# Mutations in a nanobody against a DUF3892 domain-containing protein

The target is a DUF3892 domain-containing protein from Chloroflexota, possibly a single domain of it.

Target sequence: MGTKKLDGLVEAVRYGPDGDIVAVRMYERRGPTYSDSKIISREELVKRLKKGQTIVAGERKMYLASTFQVRFPIRLAGEKGREKLVTTQETPPPHDQLDGVPVF

The binder is a nanobody, a single-domain antibody of 123 residues, numbered sequentially along the chain.

Starting binder sequence: QVQLQESGGGLVQAGGSLRLSCAASERTSSILTMGWFRQAPGREREFLAQIYWGDGSPYYAESVKDRTTISRDNAKNTVYLEMNNLNADDTGIYFCAAWVRTGRRPPYDYQYWGQGTQVTVSS

Backbone model:
Amino acid sequence: MGTKKLDGLVEAVRYGPDGDIVAVRMYERRGPTYSDSKIISREELVKRLKKGQTIVAGERKMYLASTFQVRFPIRLAGEKGREKLVTTQETPPPHDQLDGVPVF
Amino acid sequence: QVQLQESGGGLVQAGGSLRLSCAASERTSSILTMGWFRQAPGREREFLAQIYWGDGSPYYAESVKDRTTISRDNAKNTVYLEMNNLNADDTGIYFCAAWVRTGRRPPYDYQYWGQGTQVTVSS
């Protein structure tokens, strides 16, 4: 079984007034290491997922460099052009819904 | 439990400005976001602006973005709305609302609302 590197890890999420995501705070892969966390727009996150990037929800472990606790993948669900950002939901929700991800 | 108290409503001349404030109860250390809405008679409630409590970042409805400012005072748990260049279409009841952390799963809408304060724009 091979090891697949994560392209990004989302640690927190920010919702807009309509219930959809406006931004996430995430770490990004930079070659063999990961960046400090940064705020990424919904549009950019969707672009990265459509390019096939592996982006997960989780948290960085304190005092352990480049160590993450991965909880679940982040994916797009629903109709083309109206996809929603989700984690474990089987049915596309009416709005983006990253269950278990802290709001900032 | 969050209690919200709006103030600053009343009669305003066309072309003038409104300045509203909304204080949240001290039991609101779990506030994630506060926002402002309005409702004109016979119309749906309209989002105006919200402010993320963590870093003070604002988010505005496109229709009012050019003449609206939302701000906060962290120490007082108070949010402010300023809107300039008012016209008759700005008449309505203005509501303060709060999005509060309620456990592991975030709600996807505002849970707490103020009583509302009337703003009337005259010519």
């Amino acid at each position: 079984m091979g090891t697949k590197k994560l392209d990004g890890l989302v640690e927190a999420v920010r919702y807009g007034p309509d219930g959809d995501i406006v931004a996430v705070r995430m770490y990004e892969r930079r070659g063999p290491t990961y960046s400090d966390s940064k705020i990424i727009s919904r549009e950019e996150l969707v672009k990265r997922l459509k390019k096939g990037q592996t982006i997960v929800a989780g948290e960085r472990k304190m005092y352990l460099a480049s160590t993450f606790q991965v909880r679940f993948p982040i994916r797009l669900a629903g109709e083309k052009g109206r996809e929603k950002l989700v984690t474990t939901q089987e049915t596309p929700p009416p709005h983006d819904q990253l269950d278990g991800v802290p709001v900032f | 439990q969050v209690q919200l108290q709006e103030s600053g409503g009343g009669l305003v001349q066309a072309g003038g400005s409104l300045r509203l404030s909304c204080a949240a109860s001290e039991r609101t250390s779990s506030i994630l976001t506060m926002g402002w809405f309005r409702q004109a008679p016979g119309r749906e409630r309209e989002f105006l602006a919200q402010i993320y409590w963590g870093d003070g970042s604002p988010y505005y409805a496109e229709s009012v973005k050019d003449r609206t400012t939302i701000s906060r005072d962290n120490a007082k748990n108070t949010v402010y709305l300023e809107m300039n260049n008012l016209n008759a279409d700005d008449t309505g009841i203005y509501f303060c609302a709060a999005w509060v952390r309620t456990g592991r799963r975030p709600p996807y809408d505002y849970q707490y609302w103020g009583q509302g304060t009337q703003v009337t724009v005259s010519s």

## The site and the starting interface

Each effect is worked out by comparing how a structure prediction model scores one interface against another, so structures and outcomes alike are computed, not measured.

The starting binder meets a strand region of the target around Arg14, Tyr15 and Val22, together with loops that carry Pro17, Gln97, Asp99 and Val103. In CDR2, binder Asp55 forms a salt bridge with target Arg14, Tyr52 and Gln50 hydrogen-bond to the backbone of target Tyr15, and Tyr59 rests on Pro17 and Val22. In CDR3, binder Arg105 pairs with target Asp99, Trp99 and Tyr108 lie against Tyr15, and Pro106 meets Val103. CDR1 adds Leu32, also against Val103. The site is therefore mixed: charged at Arg14 and Asp99, nonpolar at Pro17, Val22 and Val103.

## Methionine in place of Tyr59, isoleucine in place of Pro106

The first step changes two contact residues. Tyr59, in CDR2, covers target Pro17 and Val22; Pro106, in CDR3, sits against target Val103.

On predicted binding, double mutant versus starting design, the advantage goes to the starting design, which stays the best so far. The model gives no reliable placement for the variant, so no new contacts can be read. Both replacements are nonpolar, so loss of greasy character alone is an unlikely cause, and the two mutations cannot be separated.

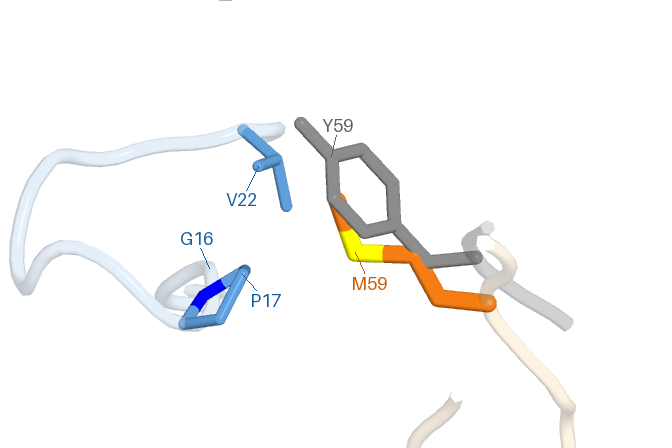
Methionine in place of Tyr59, with the old side chain in gray, the new one in orange and target residues Gly16, Pro17 and Val22 in blue. Throughout, dashed lines are the polar contacts of just the one model drawn; some don't hold up in repeat predictions, and the text doesn't count them.

## Phenylalanine in place of Tyr52, glycine in place of Asp109

Tyr52, in CDR2, lies on target Arg14 and hydrogen-bonds to the backbone of target Tyr15. Asp109, in CDR3, has no steady contact with the target.

This pair of mutations leaves the binder's predicted hold on the target tighter than before, and both are carried forward. Phe52 stays on Arg14 but, lacking the hydroxyl, gives up the hydrogen bond; Gly109 still touches nothing steadily. The contacts do not explain the gain, and it belongs to the pair.

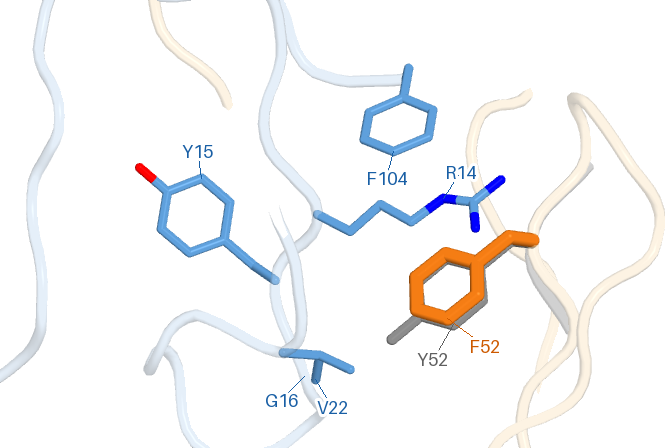
Phenylalanine in place of Tyr52, shown with target residues Arg14, Tyr15, Gly16, Val22 and Phe104.

## Leucine in place of Pro106

In the best design so far, Pro106 rests on target Tyr15. This step changes it alone.

With leucine here, the overall complex seems just as tightly bound, by prediction, and the best design so far is kept. Leu106 contacts target Val103 instead of Tyr15. One nonpolar contact probably makes up for the other.

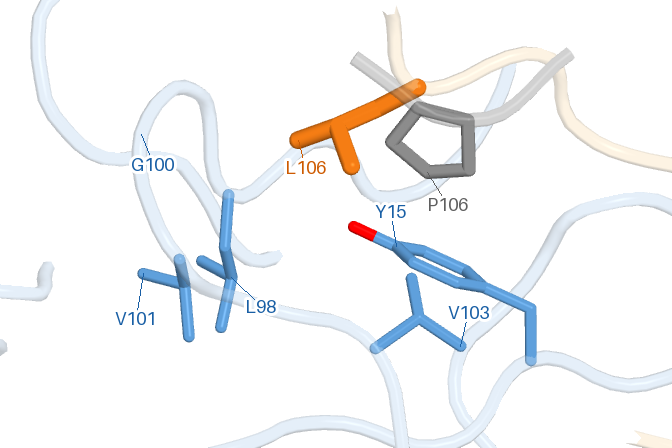
Leucine in place of Pro106, shown with target residues Tyr15, Leu98, Gly100, Val101 and Val103.

## Serine in place of Phe52, arginine in place of Asp55

Both residues are in CDR2 and both meet target Arg14: Phe52 lies against it, and Asp55 forms a salt bridge with it.

Here is the call for this double mutant: predicted binding is sharply down, and neither mutation is kept. The model finds no dependable pose. A likely contributor is charge, since an arginine at 55 would face the target's own Arg14, though the serine may also play a part.

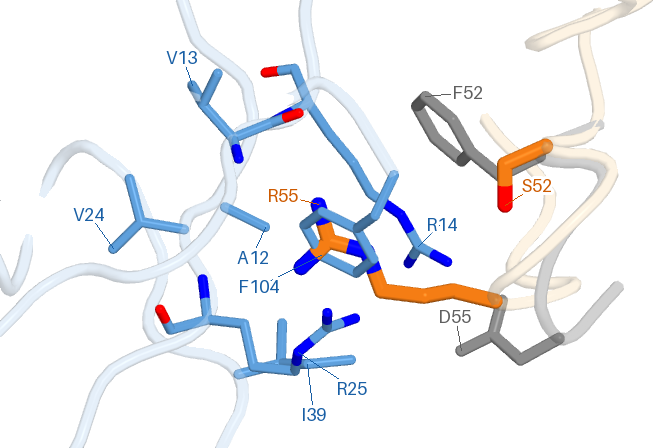
Serine in place of Phe52 and arginine in place of Asp55, laid onto the earlier design's pose, with target residues including Arg14, Arg25 and Phe104.

## Tryptophan in place of Phe52, leucine in place of Tyr59

Phe52 again starts on target Arg14, and Tyr59 on Pro17 and Val22.

Our calculations indicate that this pair disfavors complex formation with the target, and the best design so far stands. Trp52 keeps Arg14 and adds Val22, while Leu59 only grazes Gly16, Pro17 and Val22. The weaker contact at 59 may outweigh the extra one at 52, but the step does not isolate either.

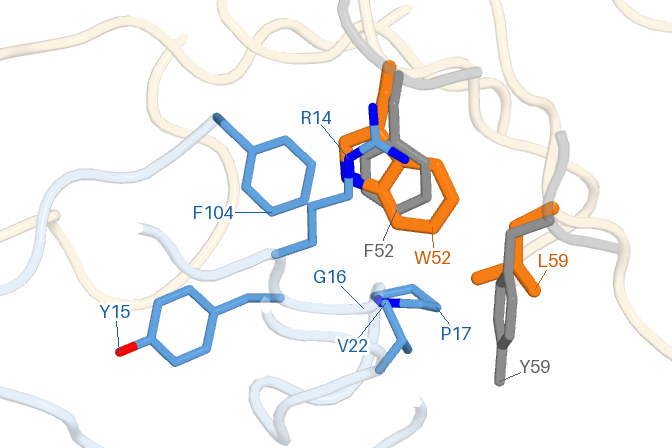
Tryptophan in place of Phe52 and leucine in place of Tyr59, shown with target residues including Arg14, Pro17 and Val22.

## Valine in place of Asp55, serine in place of Arg105

This step alters both salt bridges: Asp55 with target Arg14, and Arg105 with target Asp99.

On predicted binding, the double mutant against the best design so far, the advantage goes clearly to the best design so far, by a large margin. No trustworthy pose emerges. Neither valine nor serine carries a charge, so losing both ion pairs at once is a plausible reason.

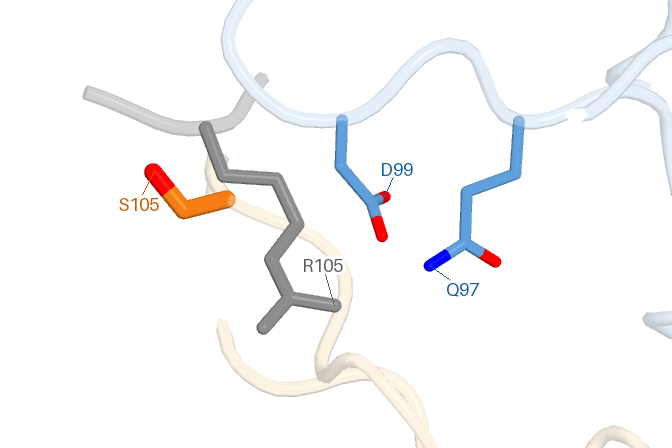
Serine in place of Arg105, shown with target residues Gln97 and Asp99.

## Glutamate in place of Leu32, proline in place of Arg105

Leu32, in CDR1, touches target Val103. Arg105 holds its salt bridge with target Asp99.

These mutations leave the binder's predicted hold on the target about as it was, and they are not carried forward. Glu32 still lies against Val103, while Pro105 has no steady contact. In this setting the Arg105 salt bridge seems dispensable, unless the glutamate offsets its loss.

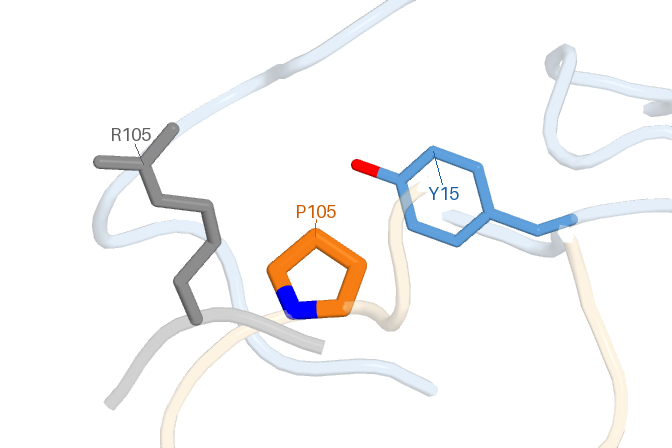
Proline in place of Arg105, with the old binder laid onto the new pose and target residue Tyr15 shown.

## Serine in place of Phe52, serine in place of Tyr108

Phe52 sits on target Arg14. Tyr108, in CDR3, packs against target Gln97 and hydrogen-bonds to it.

With the two serines, the overall complex seems more tightly bound, by prediction, and both are carried forward. The binder shifts on the target. Ser52 now meets Phe104, and Ser108 makes only slight contact with Asp18, Gly19 and His95. Elsewhere, binder Asp55 trades its salt bridge with Arg14 for one with Arg25, Tyr59 leaves Pro17 for Arg14, and Pro106 gains Gln97. Smaller side chains may make room for this arrangement; the gain belongs to the pair.

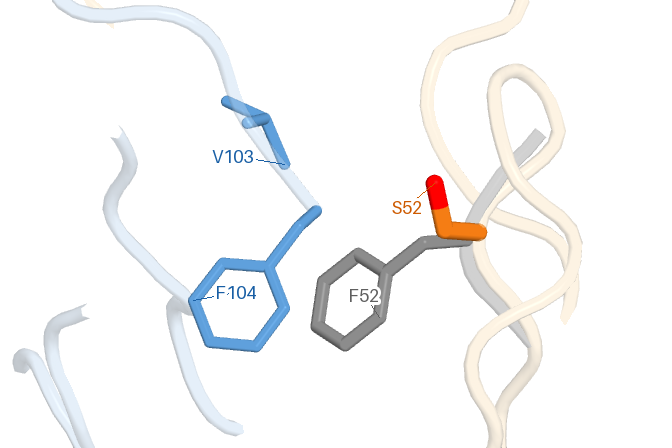
Serine in place of Phe52, with the old binder laid onto the new pose and target residues Val103 and Phe104 shown.

## Glycine in place of Pro106

In the shifted pose, Pro106 contacts target Tyr15, Gln97 and Asp99. It is the only residue changed here.

Here is the call for glycine at 106: predicted binding is far down, and proline stays. The model no longer settles on a pose. Glycine has no side chain to fill this spot, which probably costs the contacts with all three residues.

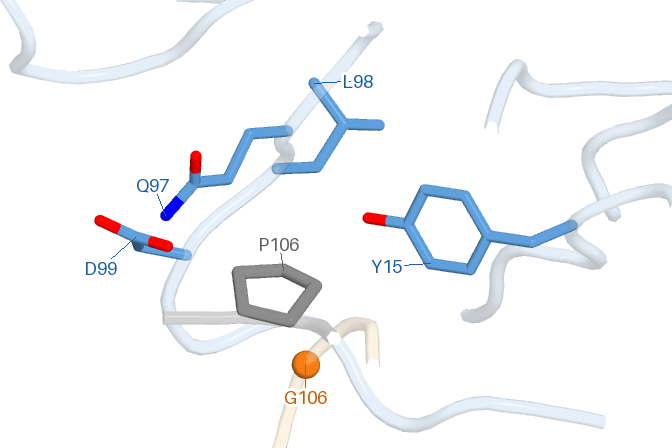
Glycine in place of Pro106, shown with target residues Tyr15, Gln97, Leu98 and Asp99.

## Leucine in place of Ser57, histidine in place of Pro106

Ser57, in CDR2, lightly touches target Arg14 and Phe104. Pro106 keeps its contacts with Tyr15, Gln97 and Asp99.

Our calculations indicate that this pair strongly disfavors complex formation with the target, and it is dropped. No reliable pose is available to show why. Histidine is more polar than proline and may suit the spot less well, but the leucine could equally be at fault.

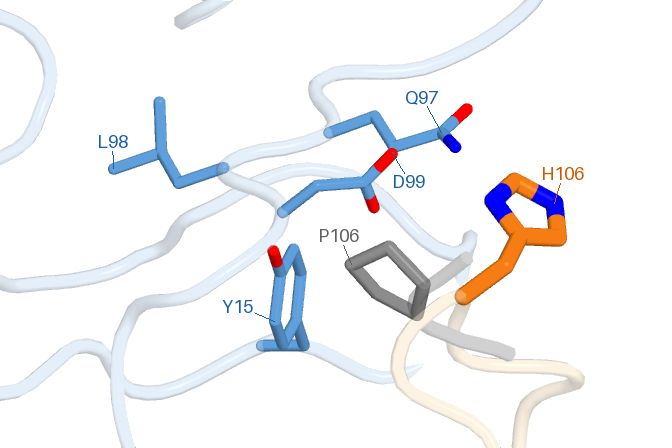
Histidine in place of Pro106, shown with target residues Tyr15, Gln97, Leu98 and Asp99.

## Arginine in place of Thr33, glutamate in place of Arg104

Thr33, in CDR1, lightly touches target Val103. Arg104, in CDR3, lightly touches target Asp99.

On predicted binding, this double mutant versus the best design so far, the advantage is heavily with the best design so far. The variant has no dependable pose. Glutamate would put a negative charge near the negative Asp99, and arginine a positive one near the nonpolar Val103; either could plausibly hurt.

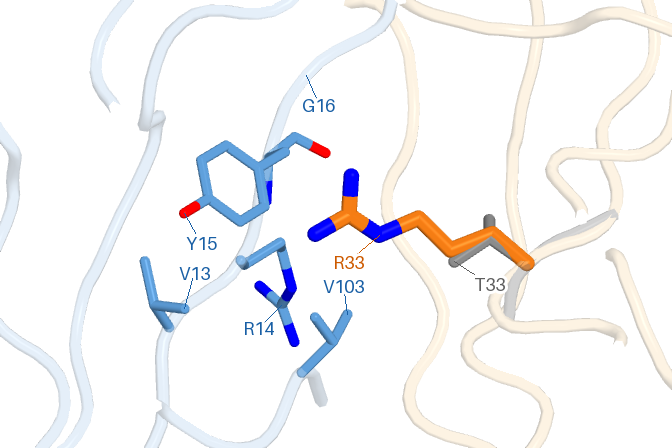
Arginine in place of Thr33, laid onto the earlier design's pose, with target residues including Arg14, Tyr15 and Val103.

## Valine in place of Thr33, leucine in place of Ser52

Thr33 still only brushes target Val103, while Ser52 lies against target Phe104.

This pair leaves the predicted hold of the binder on the target much looser, and the best design so far is unchanged. No convincing pose results. Both new side chains are nonpolar and near nonpolar target residues, so simple polarity does not explain the loss, and the contacts offer no other clue.

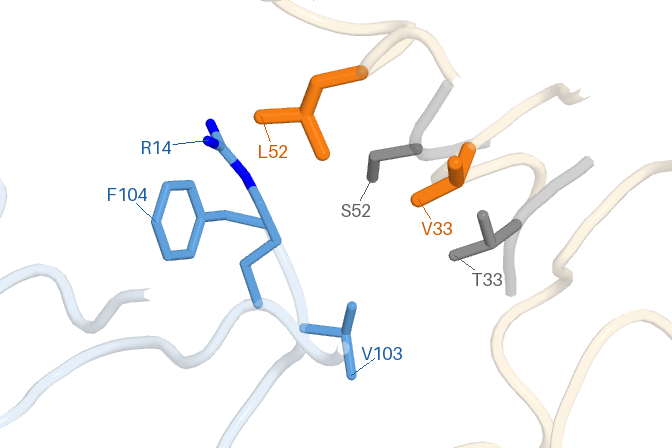
Leucine in place of Ser52 and valine in place of Thr33, shown with target residues Arg14, Val103 and Phe104.

## Methionine in place of Asp55, histidine in place of Pro106

Asp55 now forms its salt bridge with target Arg25. Pro106 contacts Tyr15, Gln97 and Asp99 as before.

With this pair, the overall complex seems far more loosely bound, by prediction, and neither mutation is kept. Again there is no reliable pose. Methionine is uncharged and cannot pair with Arg25, a likely part of the loss, though histidine at 106 may share it.

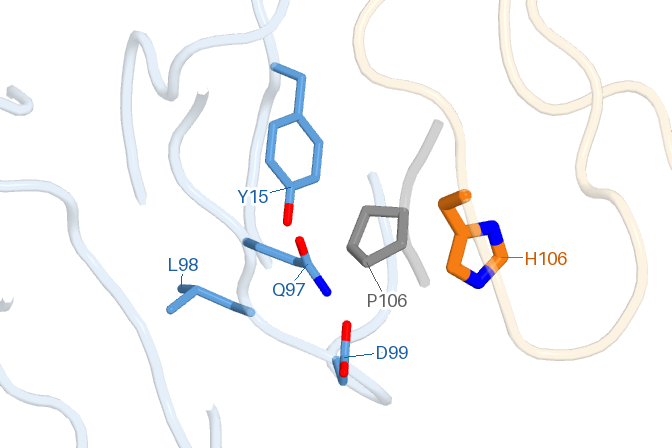
Histidine in place of Pro106, laid onto the earlier design's pose, with target residues Tyr15, Gln97, Leu98 and Asp99.

## Glycine in place of Tyr59, tyrosine in place of Arg105

Tyr59 now covers target Arg14 and Val22, and Arg105 lies against target Gln97.

Here is the call for this double mutant: predicted binding is down by a wide margin, and the best design so far stays. The model offers no firm placement. Glycine removes the whole aromatic side chain at 59, which may leave Arg14 and Val22 uncovered; the effect of tyrosine at 105 cannot be told apart.

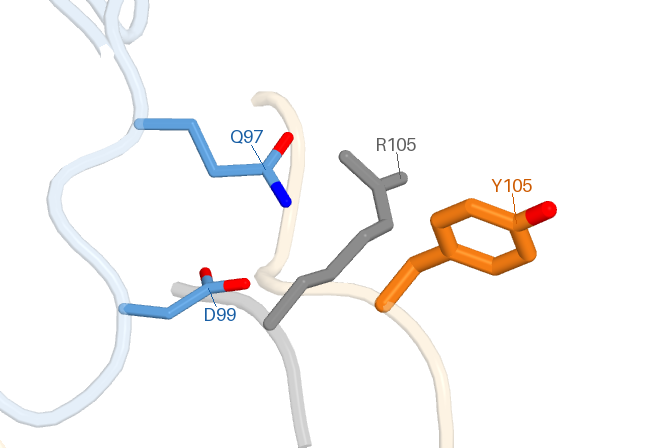
Tyrosine in place of Arg105, laid onto the earlier design's pose, with target residues Gln97 and Asp99.

## Leucine in place of Thr33

Thr33, barely in contact with target Val103, is changed on its own.

Our calculations indicate that leucine here favors complex formation with the target, and it is carried forward. Leu33 now packs firmly against Val103, while binder Tyr110 loses its contact with Pro17. A larger, nonpolar side chain probably suits the nonpolar valine better than threonine does.

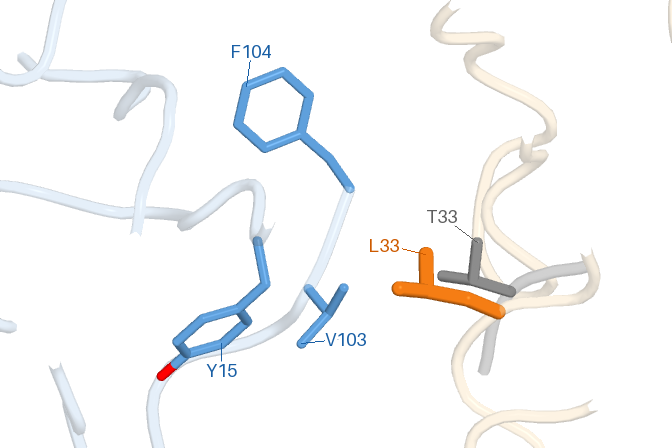
Leucine in place of Thr33, shown with target residues Tyr15, Val103 and Phe104.

## Lysine in place of Pro58, threonine in place of Tyr59

Pro58, in CDR2, just reaches target Arg14. Its neighbor Tyr59 covers Arg14 and Val22.

On predicted binding, the double mutant versus the best design so far, the advantage lies overwhelmingly with the best design so far. No usable pose is found. Lysine brings a positive charge toward the positive Arg14, and threonine is much smaller than tyrosine; either or both may be responsible.

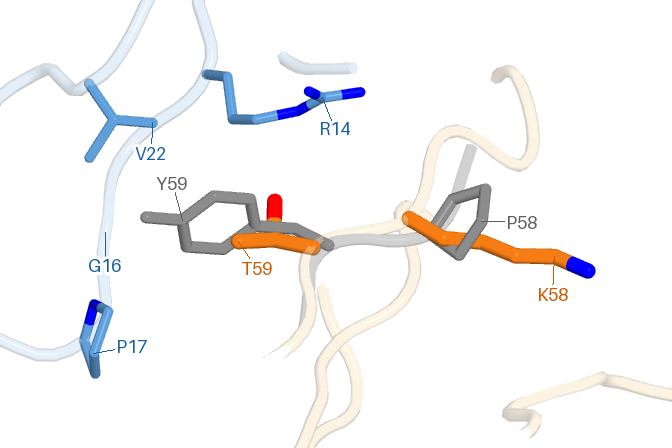
Threonine in place of Tyr59 and lysine in place of Pro58, laid onto the earlier design's pose, with target residues Arg14, Gly16, Pro17 and Val22.

## Glutamate in place of Asp55, alanine in place of Pro107

Asp55 forms a salt bridge with target Arg25 and touches Phe104. Pro107, in CDR3, has no steady contact.

These mutations leave the binder's predicted hold on the target tighter, and both are carried forward. Glu55 keeps the negative charge and both contacts, Ala107 still touches nothing steadily, and Ser52 gains Val103. That added contact may help, but the gain cannot be assigned to either mutation.

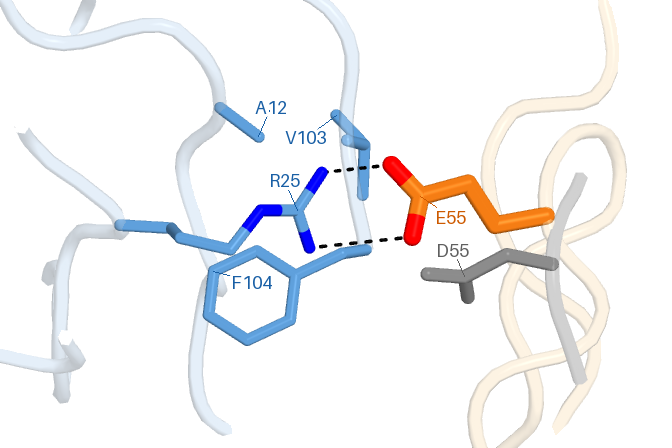
Glutamate in place of Asp55, shown with target residues Ala12, Arg25, Val103 and Phe104.

## The best design overall

The design with Glu55 and Ala107 is the best overall, and it is predicted to bind far better than the starting binder. It also carries Leu33, Ser52, Ser108 and Gly109.

Final binder sequence: QVQLQESGGGLVQAGGSLRLSCAASERTSSILLMGWFRQAPGREREFLAQISWGEGSPYYAESVKDRTTISRDNAKNTVYLEMNNLNADDTGIYFCAAWVRTGRRPASGYQYWGQGTQVTVSS

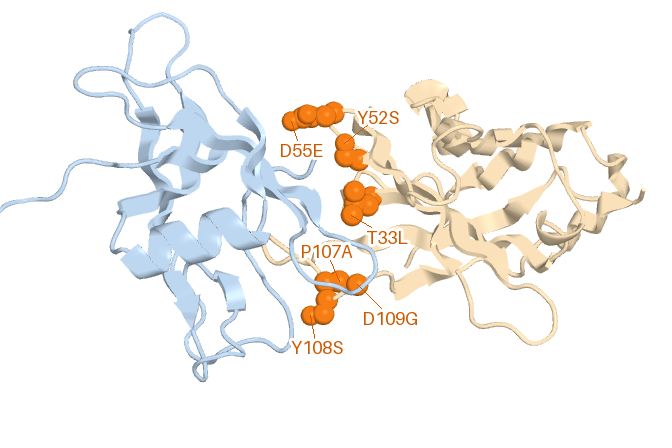
The whole final complex, with the target in pale blue, the binder in pale orange and the side chains that differ from the start as orange spheres.

## What this target wants from a binder

The predictions favor a negative side chain at binder position 55, facing target arginines. Aspartate and glutamate both serve, pairing with Arg14 or Arg25 depending on the pose, while arginine, valine and methionine all appear in losing pairs.

At 33, they favor leucine against target Val103, the clearest gain because it was tested alone. Valine and arginine there fell in losing pairs, so their own effects stay uncertain.

At 106, they favor proline in the final pose, where it meets Tyr15, Gln97 and Asp99. Glycine alone is heavily penalized, and histidine fails in two pairs. Leucine was tolerated alone, but only in the earlier pose.

At 59, tyrosine is the safest choice, covering Arg14 in the final design. Methionine, leucine, glycine and threonine all lose, though always with a partner mutation.

At 52, the best residue depends on the pose: phenylalanine works in the earlier one, and small serine, near Val103 and Phe104, in the later one. Arginines at 104 and 105 both contact Asp99 in the final design, and 105 forms a salt bridge with it. That bridge looked dispensable earlier, so its value remains open.

What the predictions advise against is positive charge near Arg14 and Arg25, negative charge near Asp99, and loss of the side chain at 106. The first two rest on paired mutations and are cautions, not settled rules.